# Mutating a minibinder against a bacterial STAS domain protein

The starting design is a helical minibinder of 66 residues, and its target is a bacterial STAS domain-containing protein.

Target sequence: MYKLKMDASKNRLYITMVGFFNYEEIKKWSDETIAMTKKLKPGYAVITDISQFKPTTPEGTKEIERVQVYFKTSGVGTGVRVVGDNVLSALQFKRMSVISGYDPINMATLAEAEKLLDSQK

Starting design: QNVEEELRKLFKLVKQAKKITDPEDRKQYKAALREEIDAFREEVIENGEYDEKIEKRIEYLLKLLL

This is the structural model for those sequences.
Amino acid sequence: MYKLKMDASKNRLYITMVGFFNYEEIKKWSDETIAMTKKLKPGYAVITDISQFKPTTPEGTKEIERVQVYFKTSGVGTGVRVVGDNVLSALQFKRMSVISGYDPINMATLAEAEKLLDSQK
Amino acid sequence: QNVEEELRKLFKLVKQAKKITDPEDRKQYKAALREEIDAFREEVIENGEYDEKIEKRIEYLLKLLL
Repeated sequence: MYKLKMDASKNRLYITMVGFFNYEEIKKWSDETIAMTKKLKPGYAVITDISQFKPTTPEGTKEIERVQVYFKTSGVGTGVRVVGDNVLSALQFKRMSVISGYDPINMATLAEAEKLLDSQK
Repeated sequence: QNVEEELRKLFKLVKQAKKITDPEDRKQYKAALREEIDAFREEVIENGEYDEKIEKRIEYLLKLLL
């Protein structure tokens, strides 16, 4: 399951992903994330919380790559990835980040991510 | 990151597969981990750090993942 939340006043997107995703679910997530991101202004921030995300399939990683390419090419400012102690999912996202050129900051908790982004104002 | 640290991380992840009780979740976890092991091999080759010793350890990881 996933949740997307936009805070237009902070020009910020929150992404939360939990559990295992089949391809249909991750494709829906990728389409919706891109659509919501288009409502933000260049220089937007993104927090992606994958601390409870279970590894996706190879086909699913292509959708993660597609989202990260969009972030990179649409003018994302600061990206933050909340990983907790979720090593395998973090490796999947990092590998896609290397391919896409999207370079988020990994952090342990959502609270730390928000504190970092709030301090940049 | 050095090669040895990455190998230890992969080894721990392979052991964690046995703790997943749902067969479909375990299958998906193993498939994802297999892809990360393959990507690690390619990275080591590109970085010029690939040798027979590393390949034997990769093959051992893949055998344990079965």

The binder rests mainly on its helix 2. There, D25 and Q28 lie against target F20, and Q28 also touches T57 and hydrogen-bonds to the backbone of F21 and P55. Binder Y29, A32 and L33 cover target P55 and L88, while binder E35 and E36 form salt bridges with target R95. From helix 1, K9 and L13 reach target V87, with L13 also meeting L88.

All structures and binding outcomes here are computational estimates, and none has been measured. Each design is compared with the parent sequence, meaning the best so far, and every mutation is in the binder.

## Design 1

Problem: What does L13K, in helix 1, do to predicted binding?

Solution: The model finds binding far less likely, so the parent sequence stays. L13 lies against target V87 and L88, and with lysine no reliable pose emerges. A charge is probably unwelcome beside these nonpolar side chains.

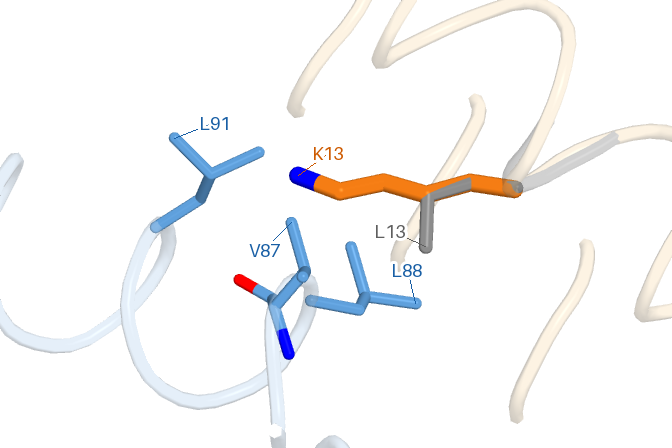
L13K, overlaid on the parent's pose near target V87, L88 and L91, with the old side chain gray, the new one orange and target residues blue. In every panel, a dashed line is a polar contact in that particular model; the description keeps to bonds found in a majority of the models.

## Design 2

Problem: How do Q28F and E35Q fare together in helix 2?

Solution: Binding becomes less likely by the model, and the pair is dropped. Phenylalanine cannot make Q28's hydrogen bonds to the target backbone, and glutamine lacks the charge for E35's salt bridge with target R95. The pose is uncertain, and either mutation could be responsible.

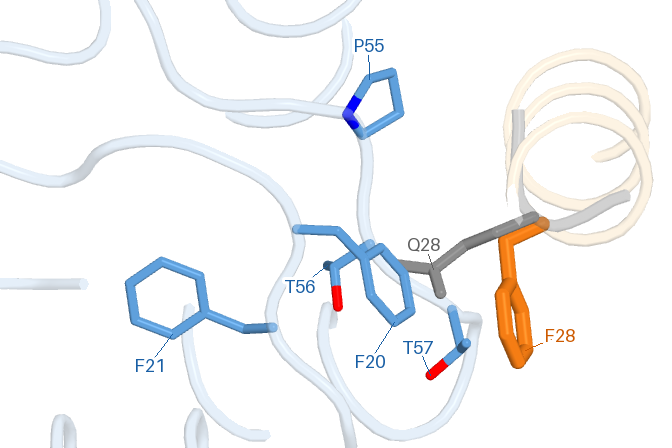
Q28F beside target F20, F21, P55, T56 and T57.

## Design 3

Problem: What follows from D25Q, early in helix 2?

Solution: This design is more likely to bind, by the model, and becomes the parent sequence. Both side chains touch target F20, so the contacts do not explain the gain. A neutral amide may suit the aromatic ring better than a carboxylate does.

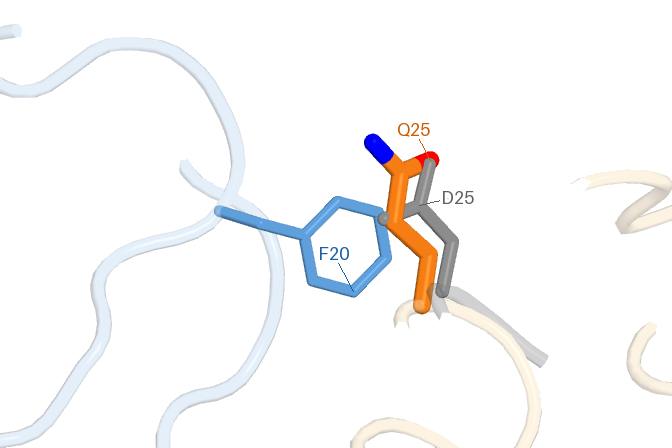
D25Q next to target F20.

## Design 4

Problem: What happens with Y29M and A31Y in helix 2?

Solution: Predicted chances of binding fall sharply, and neither is kept. In the parent, Y29 sits on target P55 and L88, and A31 grazes P58. The variant has no dependable placement. Losing the ring at 29 or crowding position 31 could each account for this.

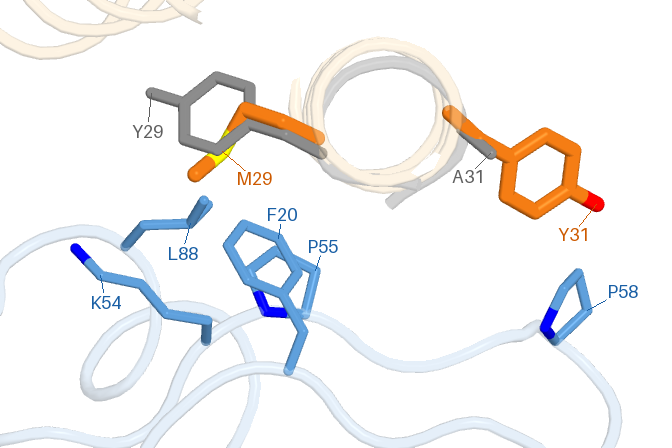
Y29M and A31Y among target F20, P55, P58 and L88.

## Design 5

Problem: How does the model judge L33V with E36D?

Solution: It rates the design much less likely to bind, leaving the parent in place. Binder L33 contacts target L88, while E36 spans L88, L91 and Q92 and pairs with R95. Both replacements are shorter and may fall short of their partners, though no trustworthy pose is available to show it.

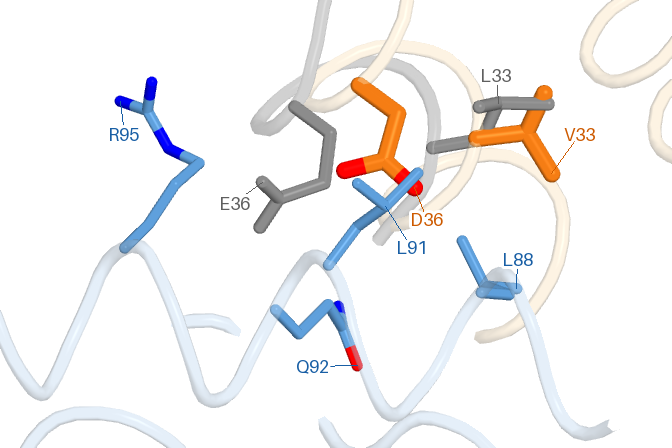
E36D and L33V with target L88, L91, Q92 and R95.

## Design 6

Problem: What is the effect of L13H plus E35R?

Solution: The pair makes binding far less likely in the model and is set aside. The model cannot place this variant with confidence. Histidine brings polarity to the contact with target V87 and L88, and arginine replaces an attraction to target R95 with a probable repulsion. Their effects cannot be separated.

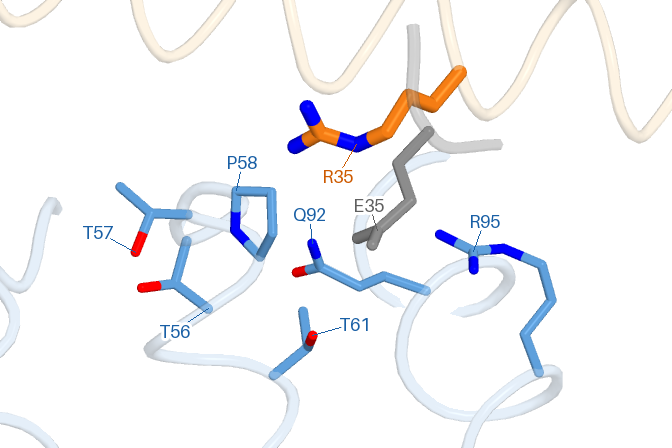
E35R near target P58, T61 and R95.

## Design 7

Problem: Where does Q28I, in helix 2, leave the design?

Solution: It is predicted to be more likely to bind, and Q28I is carried forward. Isoleucine gives up the hydrogen bonds to the backbone of target F21 and P55, keeps F20, T56 and T57, and adds N22. Binder Y29 now reaches F20 and A31 settles against P58, although E36 loses Q92. Snug nonpolar packing seems to outweigh the lost bonds.

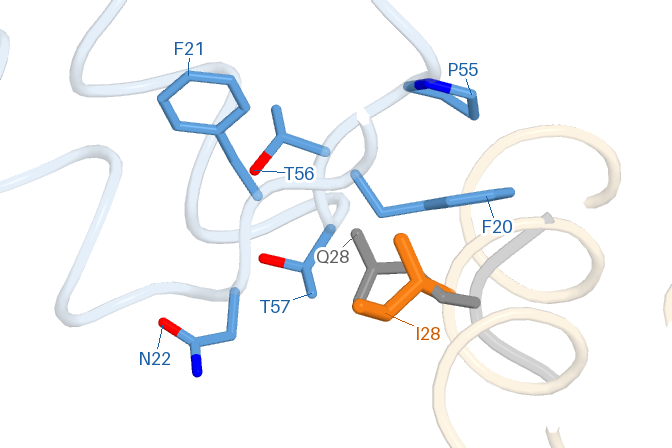
Q28I amid target F20, N22, P55, T56 and T57.

## Design 8

Problem: What comes of combining L13R and E36L?

Solution: By the model, binding is far less likely, so both are discarded. Arginine puts a charge where L13 meets target V87 and L88, and leucine cannot reproduce E36's salt bridge with target R95. No convincing pose remains, and either change might be enough.

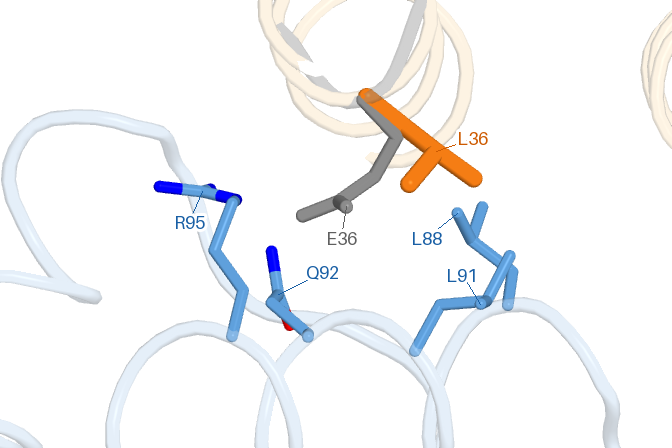
E36L, overlaid on the parent's pose beside target L88, L91, Q92 and R95.

## Design 9

Problem: How do Q25K and Y29F compare with the parent sequence?

Solution: The modelled likelihood of binding is about the same, and the parent is retained. Lysine still touches target F20. Phenylalanine keeps F20 and L88 and adds P55, while binder I28 loses N22. The main packing survives, which may explain the tie.

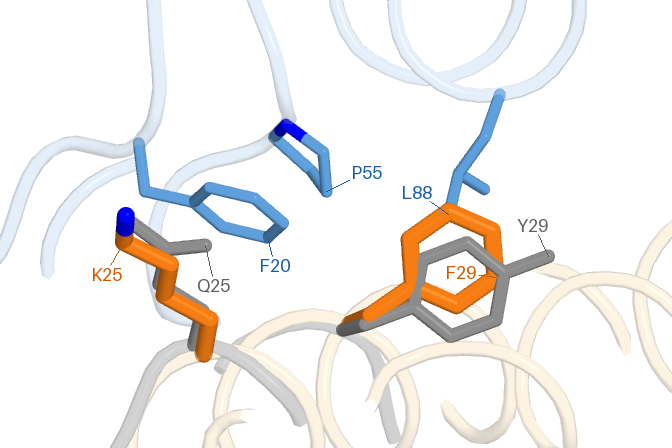
Y29F and Q25K with target F20, P55 and L88.

## Design 10

Problem: What do L10F and F11A, neighbours in helix 1, bring?

Solution: The model considers this design more likely to bind, and both join the parent sequence. Neither original residue has a steady target contact; F10 only brushes target L91, and A11 stays clear. Elsewhere, binder E35 gains a hydrogen bond to target T61 and A39 meets R95. The pair may subtly reseat the helices, but neither mutation can be credited alone.

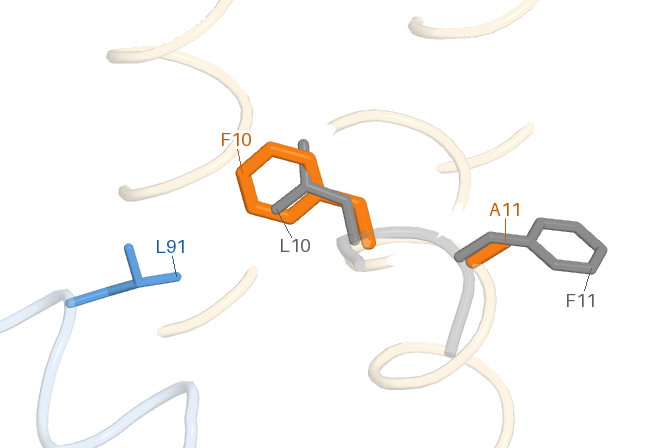
L10F and F11A, with target L91.

## Design 11

Problem: Does E24V alter the prediction?

Solution: Binding is about as likely as before, by the model, and E24 stays. Neither side chain makes lasting contact with the target, so this charge appears dispensable.

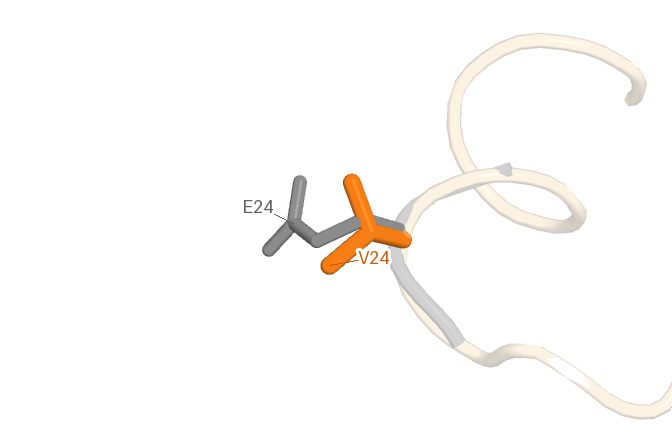
E24V, with no target residue close enough to draw.

## Design 12

Problem: What results from L33V together with E35I?

Solution: The design is far less likely to bind in the model and goes no further. V33 still touches target L88, but I35 keeps only P58, losing the R95 salt bridge and T61 hydrogen bond. Binder A32 gains L88, while I28, A31 and E36 lose N22, P58 and L88 respectively. The lost polar bonds are a plausible cause, though L33V may contribute.

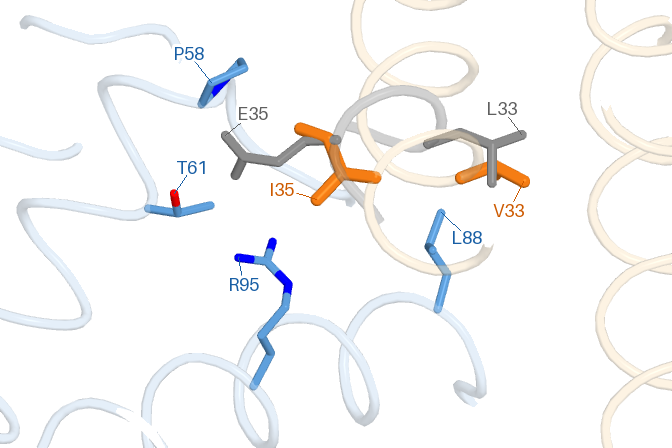
E35I and L33V near target P58, T61, L88 and R95.

## Design 13

Problem: What does E36Q do on its own?

Solution: It makes binding far less likely, by the model, so E36 remains. Glutamine still lies against target L88, L91 and R95, but loses Q92 and offers R95 a hydrogen bond in place of a salt bridge. Since the two side chains are nearly the same size, negative charge is probably what matters.

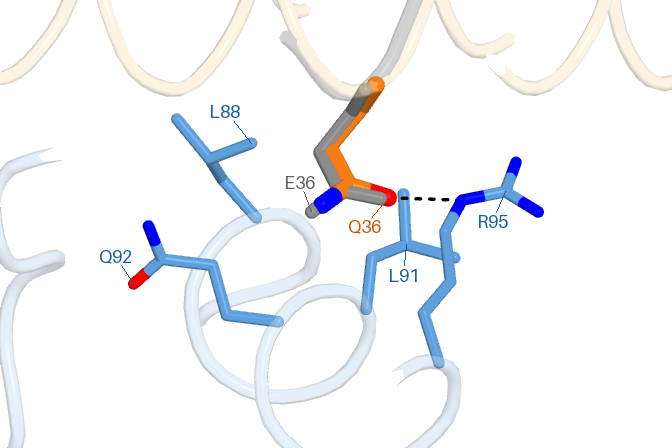
E36Q facing target L88, L91, Q92 and R95.

## Design 14

Problem: How does Y29F fare alone?

Solution: The model sees no real change in the chance of binding, and Y29 is kept. Phenylalanine holds target F20 and L88 and adds P55, while binder A32 picks up L88. The tyrosine hydroxyl seems to contribute little.

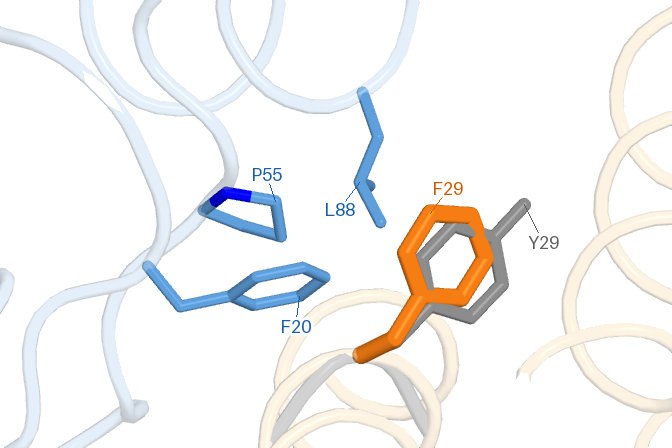
Y29F beside target F20, P55 and L88.

## Design 15

Problem: What happens when E35I is paired with E55L, in helix 3?

Solution: Predicted binding becomes much less likely, and the parent stands. I35 only skims target P58 and R95, without the salt bridge or the hydrogen bond to T61. Binder I28 loses F20 and N22, and A31 loses P58. Binder position 55 has no steady target contact either way, so E35I is the likelier cause, although it is not isolated.

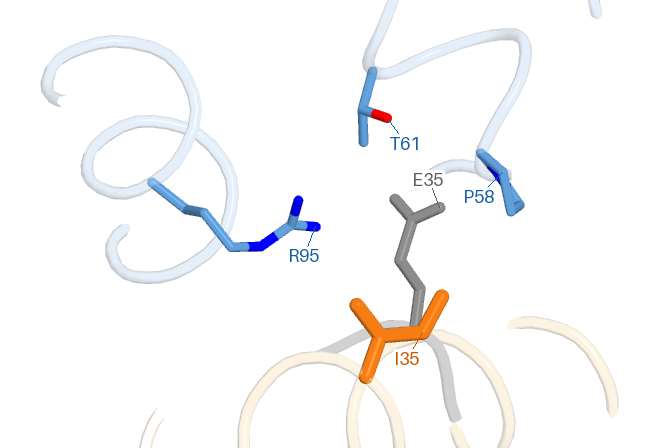
E35I with target P58, T61 and R95.

## Design 16

Problem: What is the effect of K56A in helix 3?

Solution: The design is about equally likely to bind, by the model, and is not adopted. Lysine and alanine both stay off the target, which fits the unchanged outcome.

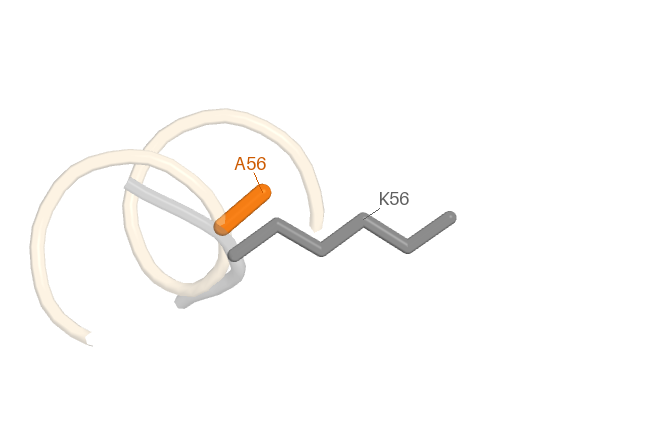
K56A, with no target residue near enough to show.

## Design 17

Problem: How does the model respond to Y29W?

Solution: Its estimate of binding holds level, so tyrosine stays. Tryptophan keeps target F20 and L88 and extends to P55 and N86. The site evidently has room for a larger ring, but the added contact brings no clear predicted benefit.

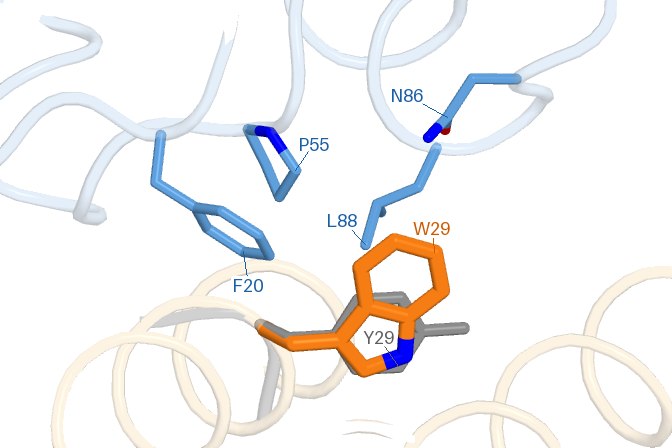
Y29W among target F20, P55, N86 and L88.

## Design 18

Problem: What do E6M, in helix 1, and K30A, in helix 2, change?

Solution: Binding is roughly as likely as for the parent, by the model, and neither is taken up. M6 gains a contact with target L91, while binder A39 loses R95, and these may offset each other. Position 30 has no steady target contact before or after.

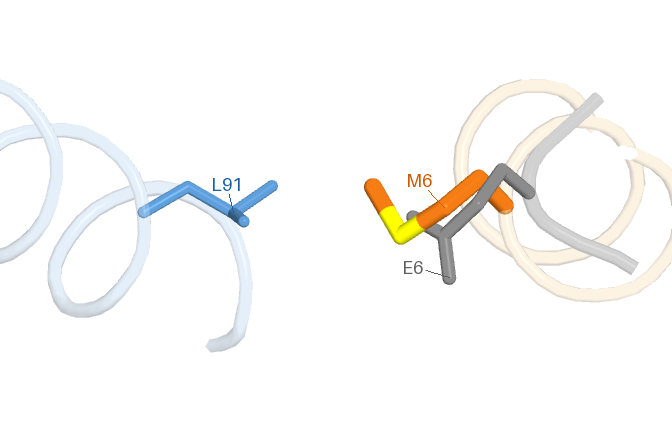
E6M next to target L91.

## The best design and what the target favors

The best design overall is design 10, carrying D25Q, Q28I, L10F and F11A. By the model it is far more likely to bind than the starting design, and its interface is predicted with confidence.

Final design: QNVEEELRKFAKLVKQAKKITDPEQRKIYKAALREEIDAFREEVIENGEYDEKIEKRIEYLLKLLL

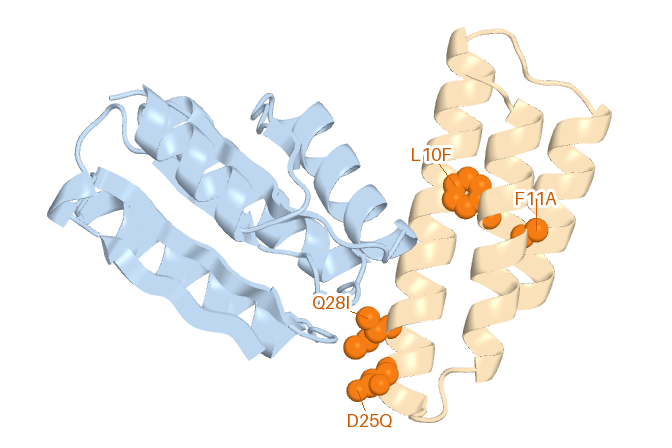
The final complex, with the target pale blue, the binder pale orange and side chains that differ from the start as orange spheres.

The predictions favor acidic side chains facing target R95. The clearest case is binder E36, where even glutamine is much less likely to bind. Glutamate also looks preferable at 35, where it reaches target T61 as well, though every replacement there comes with a second mutation.

Around target F20, the model prefers glutamine to aspartate at binder position 25, and isoleucine to glutamine at 28. Position 29, between target F20 and L88, accepts tyrosine, phenylalanine or tryptophan about equally. The best design keeps alanines at 31, 32 and 39, close against target P58, P55 and R95, and has F10 and A11, which are favored as a pair.

Against target V87 and L88, the predictions favor keeping binder L13 and L33, although the evidence for L33 comes only from double mutants. Changes away from the interface, at binder positions 24 and 56, make little difference. The mutations to avoid, by the model, are those that put charge or polarity at 13 or remove the negative charge beside target R95.